Side-chain replacements in a minibinder against a DUF2116 zinc-ribbon protein

The target is a DUF2116 family Zn-ribbon domain-containing protein from Bacteroidota.

Target sequence: MTASDNKTCLACGKTLKGRVDKKFCDDYCRNNYNNQQKAKGSHSSFVRNINNTLLKNRKILESLLPDAEETAKANKDKLQRLGFHFKYITHLYTTKTGKTYFYCYDYGYLPLEHDWFLIVKKKEE

Starting minibinder, 82 residues: DNERMARILERLLEVAERLGAEEPARALRRLLEAYRSGREEEIEAALRAVPDIEFDYLLHQAEEGGDEEEVVRAFERYLRRQ

Predicted starting complex, target first:
């Protein structure tokens, strides 16, 4: 006797009764399972973690830049206390004078002296 | 594209002159001359001589392809805070 003979619903985990080839309790469970598989197929846990970290970074930068200002400044300690992940960026832009802006989507930062950062929002095209 | 930047710089200079912002206006005149010449060493030198980091940022937004109208409005806000 093996555990492979014990059939459970792929969506909810309840024991299935009836035919051996039955996979779901009902159409509701089947639809939920299929929808979750589509979501998982397009958003692996690895990809989802990266996207969430980038979005968290963006929210932190956004919170530091008031709408009425074009830039703001923040120290590294403050960014670290807010949970900023410096290695998660979407892209960078290096200016003609060699300054490199690091972006999390439409918000970014420029390293300054003494562990300060200029916080910016990219103007849309 | 140097022609696009020159057009934007002309607009920024007009704003700076209207507001009486002399130091920004001088920097913009130098930048405009440099971009019209197309000489990269002159452009780089003019960029290094801008008044502050926010001025520098706004120029690089324009160069990165930022929307011209948003750049001009942001520059006017910057000047009014000076």
């Amino acid at each position: 006797m093996t555990a492979s003979d014990n059939k459970t619903c792929l969506a909810c985990g309840k024991t299935l009764k009836g035919r051996v080839d039955k996979k779901f309790c009902d159409d509701y469970c089947r639809n939920n399972y299929n929808n979750q598989q589509k979501a998982k197929g397009s958003h692996s846990s690895f990809v989802r973690n990266i996207n969430n970290t980038l979005l968290k970074n963006r929210k932190i930068l956004e919170s530091l830049l008031p709408d009425a200002e074009e830039t703001a400044k923040a120290n590294k300690d403050k960014l670290q206390r807010l949970g900023f992940h410096f290695k998660y960026i979407t892209h960078l832009y290096t200016t003609k004078t060699g300054k490199t802006y690091f972006y999390c989507y439409d918000y970014g930062y420029l390293p300054l002296e003494h562990d300060w950062f200029l916080i910016v929002k990219k103007k849309e095209e | 594209d140097n022609e696009r930047m020159a057009r934007i710089l002309e607009r920024l200079l007009e704003v700076a002159e209207r507001l009486g912002a002399e130091e920004p206006a001088r920097a913009l005149r130098r930048l405009l001359e440099a971009y019209r010449s197309g000489r990269e060493e002159e452009i780089e030198a003019a960029l290094r001589a801008v008044p502050d980091i926010e001025f520098d940022y706004l120029l690089h937004q324009a160069e990165e392809g930022g929307d011209e109208e948003e750049v001009v409005r942001a520059f006017e806000r910057y000047l009014r805070r000076q």

The target site is a set of strands bordered by charged loops. The strands present Tyr93, Thr95, Lys99, Tyr101, Leu110, Leu112, Leu118 and Val120. One loop carries Glu69, Glu70 and Thr71, another carries Lys96 and Thr97, and the tail carries Lys122 through Glu125. The binder lays helix 4 across the strands, with helix 3 beside the Lys96 loop and helix 5 beside the acidic loop.

All structures and binding changes described here are computed predictions, not experimental observations. Each round makes one or more replacements in the parent, the best design so far.

Round 1. E54H replaces a glutamate in binder helix 4 that rests against target Thr71. Per the model, binding moves downward relative to the parent. His54 keeps the contact and adds a hydrogen bond to Thr71, while binder Glu63 loses its salt bridge to target Lys96. An added hydrogen bond evidently need not improve the interface as a whole.

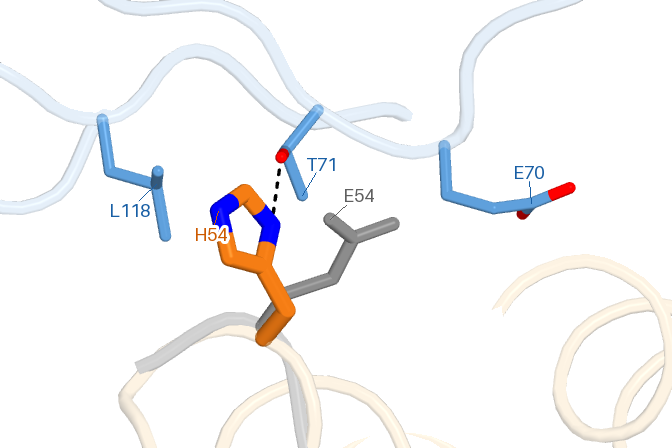
E54H beside target Glu70, Thr71 and Leu118, with the old side chain gray, the new one orange and target residues blue. Each close-up shows one of several predicted models, with close polar atoms joined by dashes; the discussion ignores those that don't recur across predictions.

Round 2. E54L puts leucine in place of the same glutamate beside target Thr71. The change is predicted to reduce affinity. Leu54 lies against target Glu70 instead, and binder Asp67 loses its backbone hydrogen bond to target Glu124. Histidine and leucine both remove a negative charge, which may be useful here.

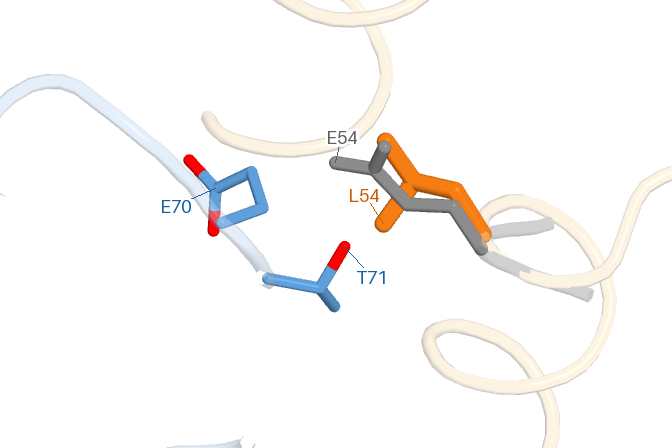
E54L beside target Glu70 and Thr71.

Round 3. E40Q, D56Q and E64M remove three binder carboxylates. Glu40 pairs with target Lys96, Asp56 grazes target Lys99 and Tyr101, and Glu64 touches target Tyr93 and pairs with Lys122. By the model's reckoning, the variant is a much weaker binder than the parent. Met64 fits against target Tyr93, Tyr103 and Lys122, but both salt bridges disappear. Shedding so much negative charge beside lysines is a plausible cause.

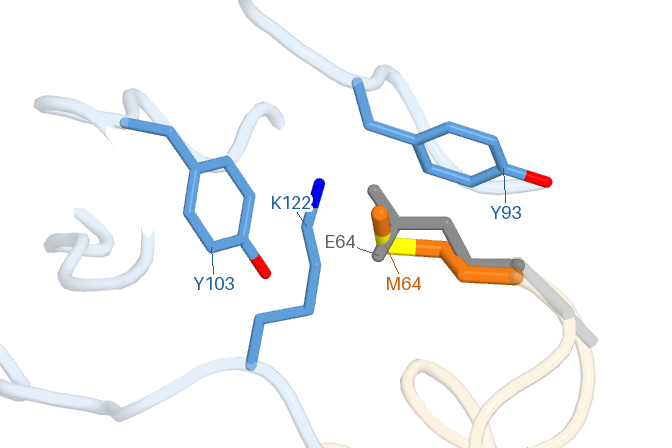
E64M among target Tyr93, Tyr103 and Lys122.

Round 4. E63Y, E70Q and R81A come together. Binder Glu63 and Arg81 form salt bridges with target Lys96 and Glu69, respectively, and the binder's own Glu70 hydrogen-bonds to the backbone of target Glu124. Predicted binding falls sharply. Tyr63 still leans on Lys96, but all three polar links vanish, and binder Gln61 lets go of the target's tail. Any of these losses could contribute.

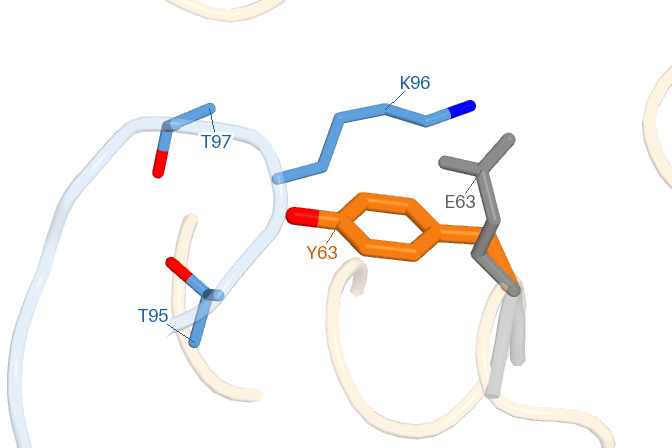
E63Y near target Thr95, Lys96 and Thr97, with the old binder laid onto the new pose.

Round 5. P51E, E64Q and G66R alter helix 4 and its flanking loops. Binder Pro51 has no lasting target contact, Glu64 meets target Tyr93 and Lys122, and Gly66 brushes the tail. The combination is predicted to enhance affinity, and all three replacements enter the parent. Glu51 makes no steady contact, and Gln64 keeps Tyr93 but gives up the Lys122 salt bridge. Arg66 pairs with target Glu70 and lies along target Lys123 despite their like charges. The new bridge may drive the gain, although this round does not isolate it.

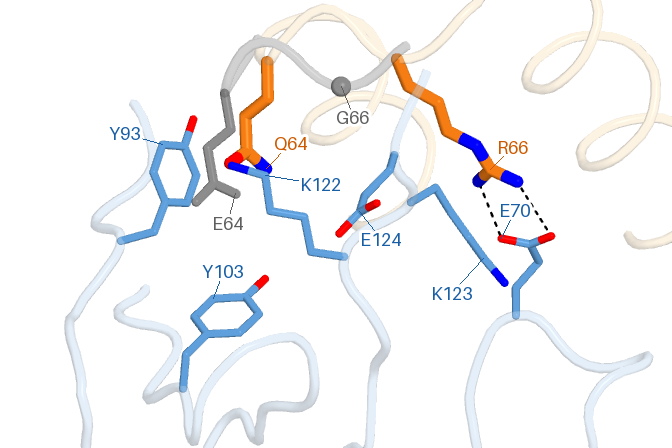
E64Q and G66R with target Glu70, Tyr93, Lys122 and Lys123.

Round 6. D56H replaces a helix 4 aspartate that, in the new parent, forms a salt bridge with target Lys99. The model makes the variant a weaker binder. His56 touches Lys99 and hydrogen-bonds to target Thr97, but a mostly neutral ring probably cannot make up for the lost charge pair.

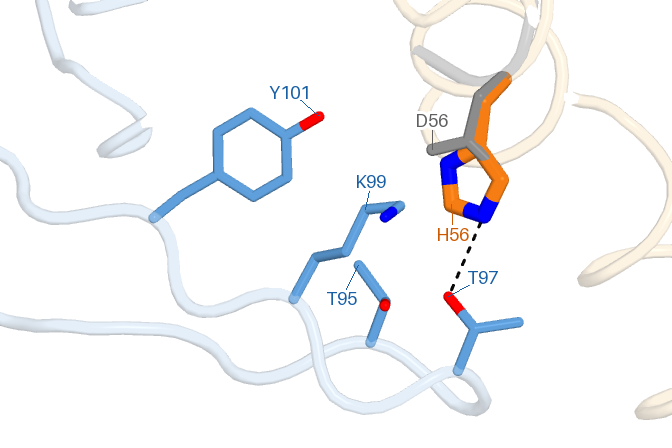
D56H beside target Thr97 and Lys99.

Round 7. E40D shortens the helix 3 side chain that pairs with target Lys96. Modelled binding moves neither up nor down to any clear degree, and the parent stays. Asp40 has no steady target contact, which suggests that this salt bridge contributes little.

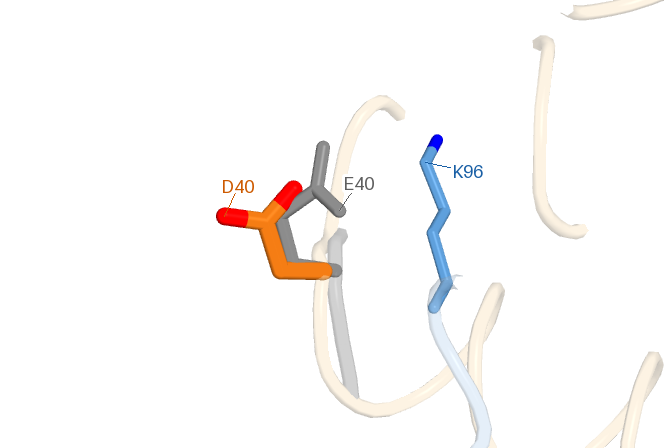
E40D and target Lys96.

Round 8. I53G, E54S and D67E are made at once. Binder Ile53, in helix 4, nestles among target Lys99, Leu110, Leu112 and Leu118. Glu54 hydrogen-bonds to target Thr71, and loop residue Asp67 skims target Glu125. The set greatly reduces predicted affinity. Ser54 preserves the hydrogen bond and Glu67 has no steady partner, while Gly53 retains only a glancing contact with Leu118. Glycine leaves a hydrophobic patch uncovered and tends to destabilize helices, so it is the likeliest cause, though untested alone.

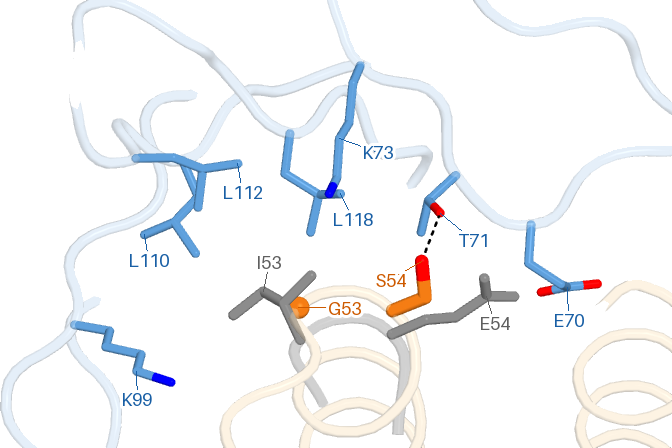
I53G and E54S with target Thr71, Lys99, Leu110, Leu112 and Leu118.

Round 9. R66Y replaces the loop arginine that pairs with target Glu70 and lies along Lys123. By the model's reckoning, the variant binds far more weakly than the parent. Tyr66 spreads over target Lys122, Lys123 and Glu125, but the salt bridge is gone, and binder Arg77 now sits near the like charge of Lys123. Charge pairing appears to matter more here than added contact with the tail.

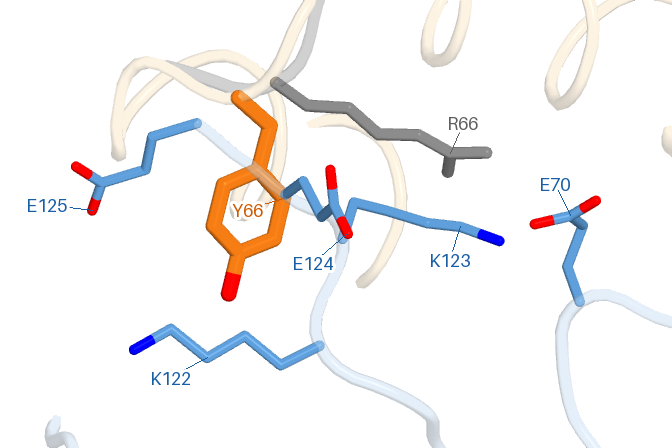
R66Y with target Glu70, Lys122, Lys123 and Glu125.

Round 10. E40F substitutes an aromatic ring for the helix 3 glutamate paired with target Lys96. Per the model, binding stays about level, and Glu40 is retained. Phe40 rests against the lysine without a salt bridge. Together with E40D, this points to a tolerant position.

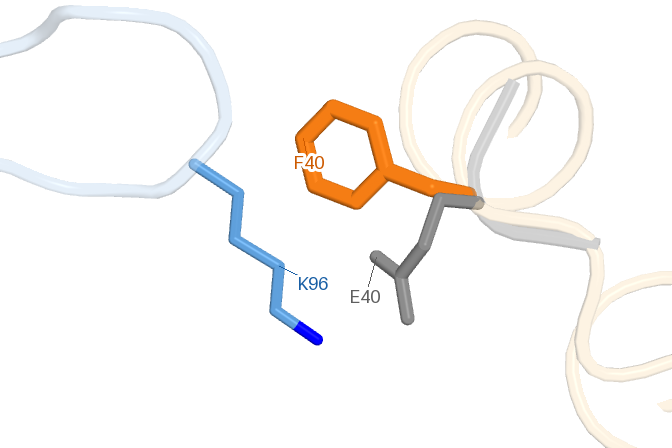
E40F and target Lys96.

Round 11. H60L replaces a histidine in the middle of helix 4 that touches target Thr95. The change is computed to enhance affinity, and Leu60 joins the parent. Leucine keeps Thr95 and also reaches target Tyr93 and Tyr101, while binder Gln64 eases off Tyr93. A branched, nonpolar side chain probably fits these rings better and costs less to withdraw from water than a polar imidazole.

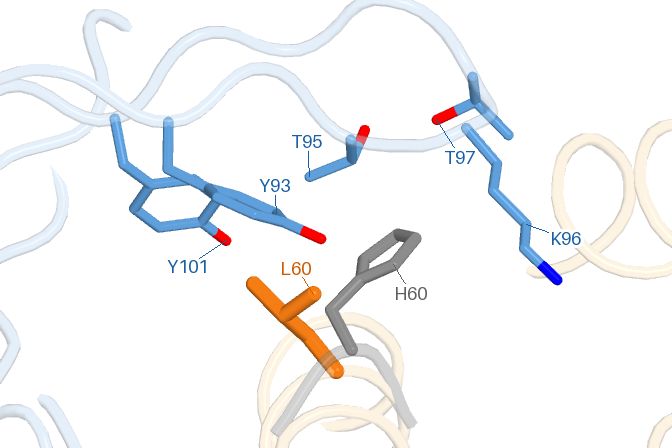
H60L among target Tyr93, Thr95 and Tyr101.

Round 12. E63D shortens a helix 4 glutamate that both lies against target Lys96 and pairs with its charge. The model rates the variant about as good a binder as the parent, which is kept. Asp63 holds the salt bridge without the packing, and binder Glu40 loses its own bridge to that lysine. One acidic partner may be enough for Lys96.

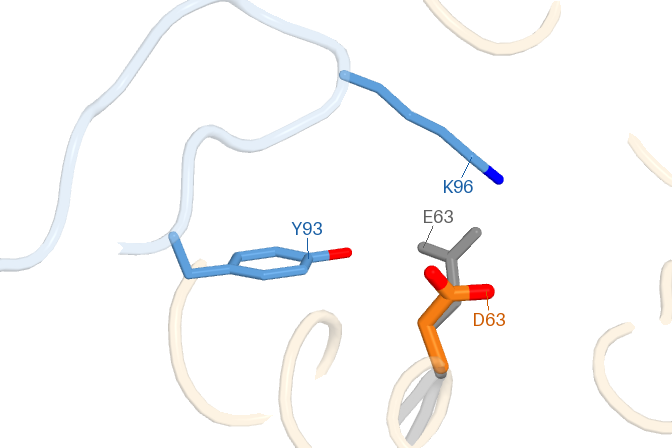
E63D near target Tyr93 and Lys96.

Round 13. E17R, D56H and E63D are combined. Binder Glu17, in helix 1, has no steady target contact, whereas Asp56 and Glu63 pair with target Lys99 and Lys96. Predicted binding drops steeply. Arg17 finds no partner, His56 trades its salt bridge for a hydrogen bond to target Thr97, and Asp63 scarcely reaches Lys96. Loosening the hold on both lysines may account for the drop.

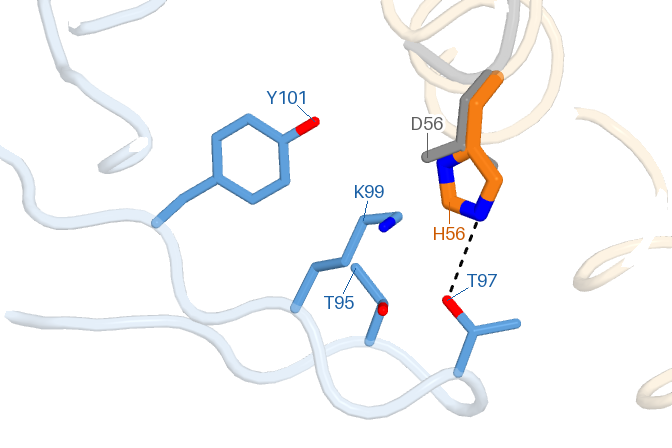
D56H with target Thr95, Thr97, Lys99 and Tyr101.

Round 14. A45S, at a helix 3 position without lasting target contact, accompanies D56H and E63D at the same two lysine-paired acids. The combination is strongly affinity-reducing in the model. Ser45 stays out of contact and His56 again lacks the bridge to target Lys99, but Asp63 keeps its bridge to target Lys96. A large loss therefore does not require breaking both, and the contacts leave its size unexplained.

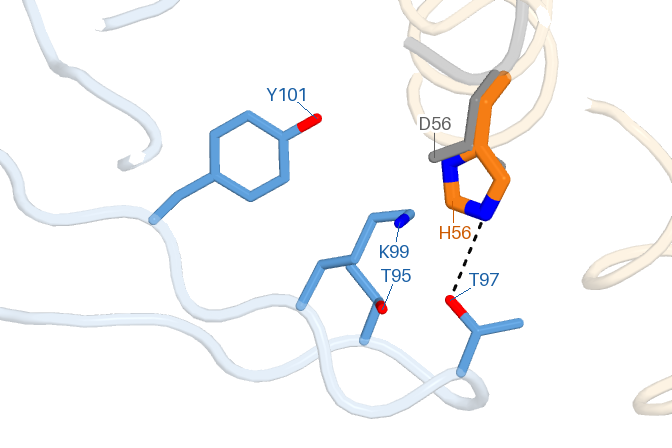
D56H near target Thr97, Lys99 and Tyr101.

Round 15. D52R reverses the charge of a binder loop residue with no steady partner, while D56H and E63D again alter the acids facing target Lys99 and Lys96. The variant is predicted to be a weaker binder, though by less than the previous two. Arg52 remains unengaged, and neither His56 nor Asp63 forms a salt bridge. Binder Glu54 gains one with target Lys73, which may offer partial compensation.

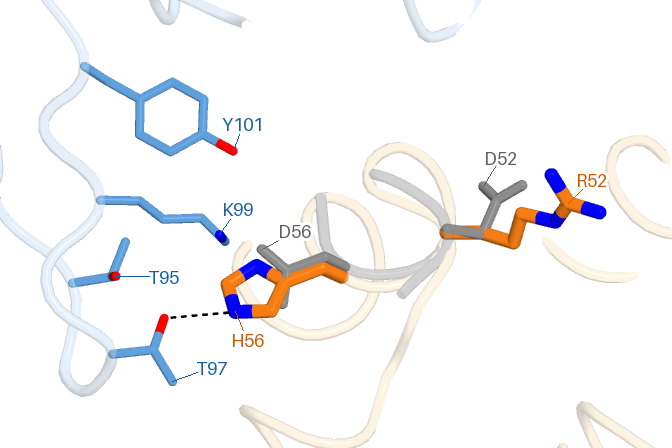
D56H and D52R, shown with target Thr97, Lys99 and Tyr101.

Round 16. D56H is now made alone in the Leu60 parent, removing the aspartate paired with target Lys99. Per the model, binding moves downward. As in round 6, His56 touches Lys99 and hydrogen-bonds to target Thr97. The same result in two parents supports a preference for negative charge here, and suggests that D56H explains part of the losses in rounds 13 to 15.

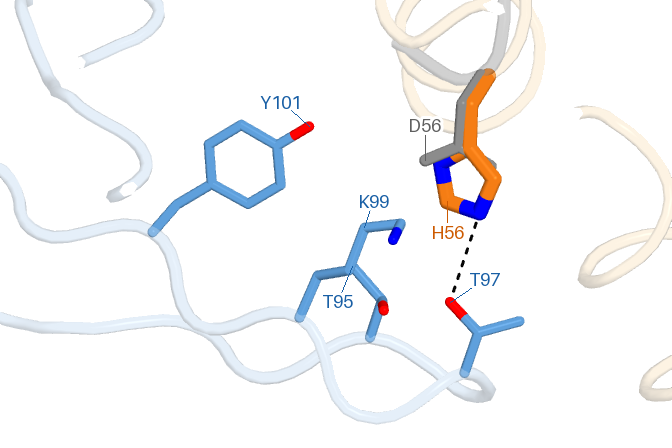
D56H and the neighboring target residues Thr95, Thr97 and Lys99.

Round 17. Y57M, Q64W and R66E are introduced together. Binder Tyr57, in helix 4, sits against target Thr71, Tyr101 and Val120 and hydrogen-bonds to the backbone of Lys121. Gln64 touches the target only lightly, and Arg66 pairs with target Glu70. Predicted affinity is greatly reduced. The model cannot place this variant reliably, so its contacts are unknown. Losing the tyrosine's ring and hydroxyl, adding a bulky tryptophan and setting an acid near Glu70 could each contribute.

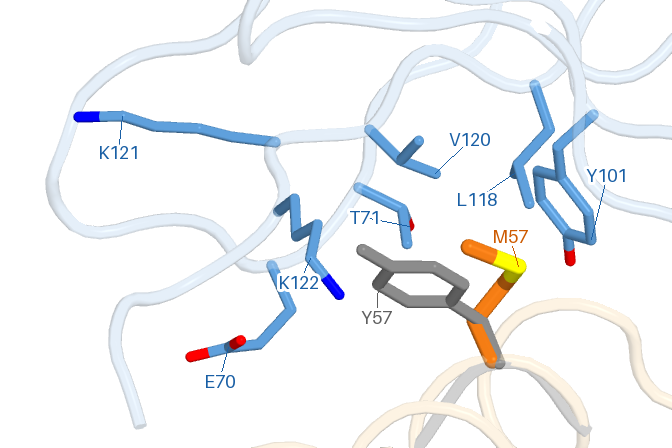
Y57M near target Thr71, Tyr101, Val120 and Lys121, with the variant laid onto the earlier design's pose.

Round 18. R48A, Q64H and R77E span helices 3, 4 and 5. Binder Arg48 hydrogen-bonds to the backbone of target Thr97, Gln64 grazes target Tyr93 and the tail, and Arg77 pairs with target Glu70. By the model's reckoning, the variant is a far weaker binder. His64 gains a hydrogen bond to Tyr93, but Ala48 hardly reaches Thr97, Glu77 disengages, and binder Asp56 loses its bridge to target Lys99. Losses on both sides of the site probably outweigh the new bond.

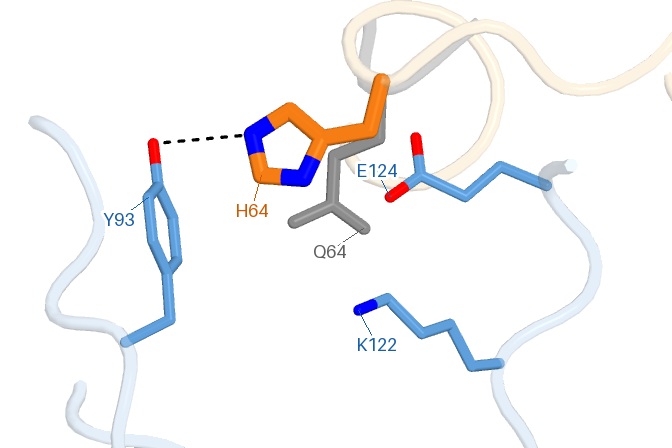
Q64H near target Tyr93, Lys122 and Glu124.

Round 19. R81K replaces the helix 5 arginine paired with target Glu69. Modelled binding is essentially unchanged, and Arg81 stays. Lys81 forms the same salt bridge, so either positive side chain seems to serve.

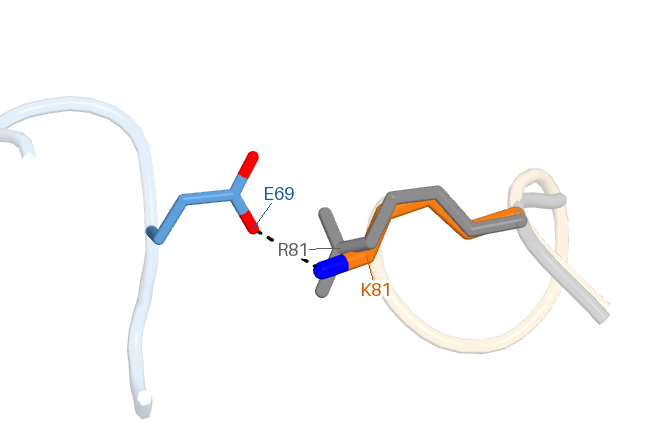
R81K and target Glu69.

The best design carries P51E, H60L, E64Q and G66R. It is predicted to bind far better than the starting design, and its interface is modelled with confidence.

Final sequence: DNERMARILERLLEVAERLGAEEPARALRRLLEAYRSGREEEIEAALRAVEDIEFDYLLLQAEQGRDEEEVVRAFERYLRRQ

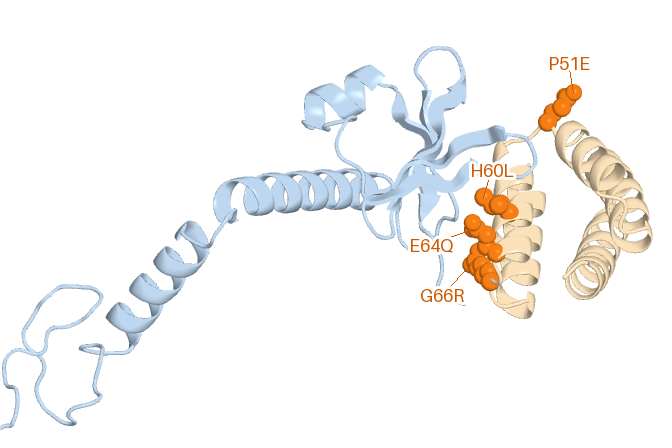
The whole final complex, with the target pale blue, the binder pale orange and side chains that differ from the start as orange spheres.

The predictions favor a binder that covers the target's strands with hydrophobic side chains from helix 4. Ile53 meets target Leu110 and Leu118, Tyr57 meets target Tyr101 and Val120, and Leu60 meets target Tyr93, Thr95 and Tyr101. The evidence is most direct for Leu60, since the other two change only alongside further replacements.

Around this core, the predictions favor complementary charges: binder Asp56 for target Lys99, an acid at binder position 63 for target Lys96, binder Arg66 and probably Arg77 for target Glu70, and arginine or lysine at binder position 81 for target Glu69. Binder position 54 prefers glutamate to histidine or leucine, whereas position 40 accepts both aspartate and phenylalanine. The changes to avoid are those that strip side chains from the hydrophobic core, remove several charge pairs at once, or trade the salt bridges of Asp56 and Arg66 for a hydrogen bond or broader contact.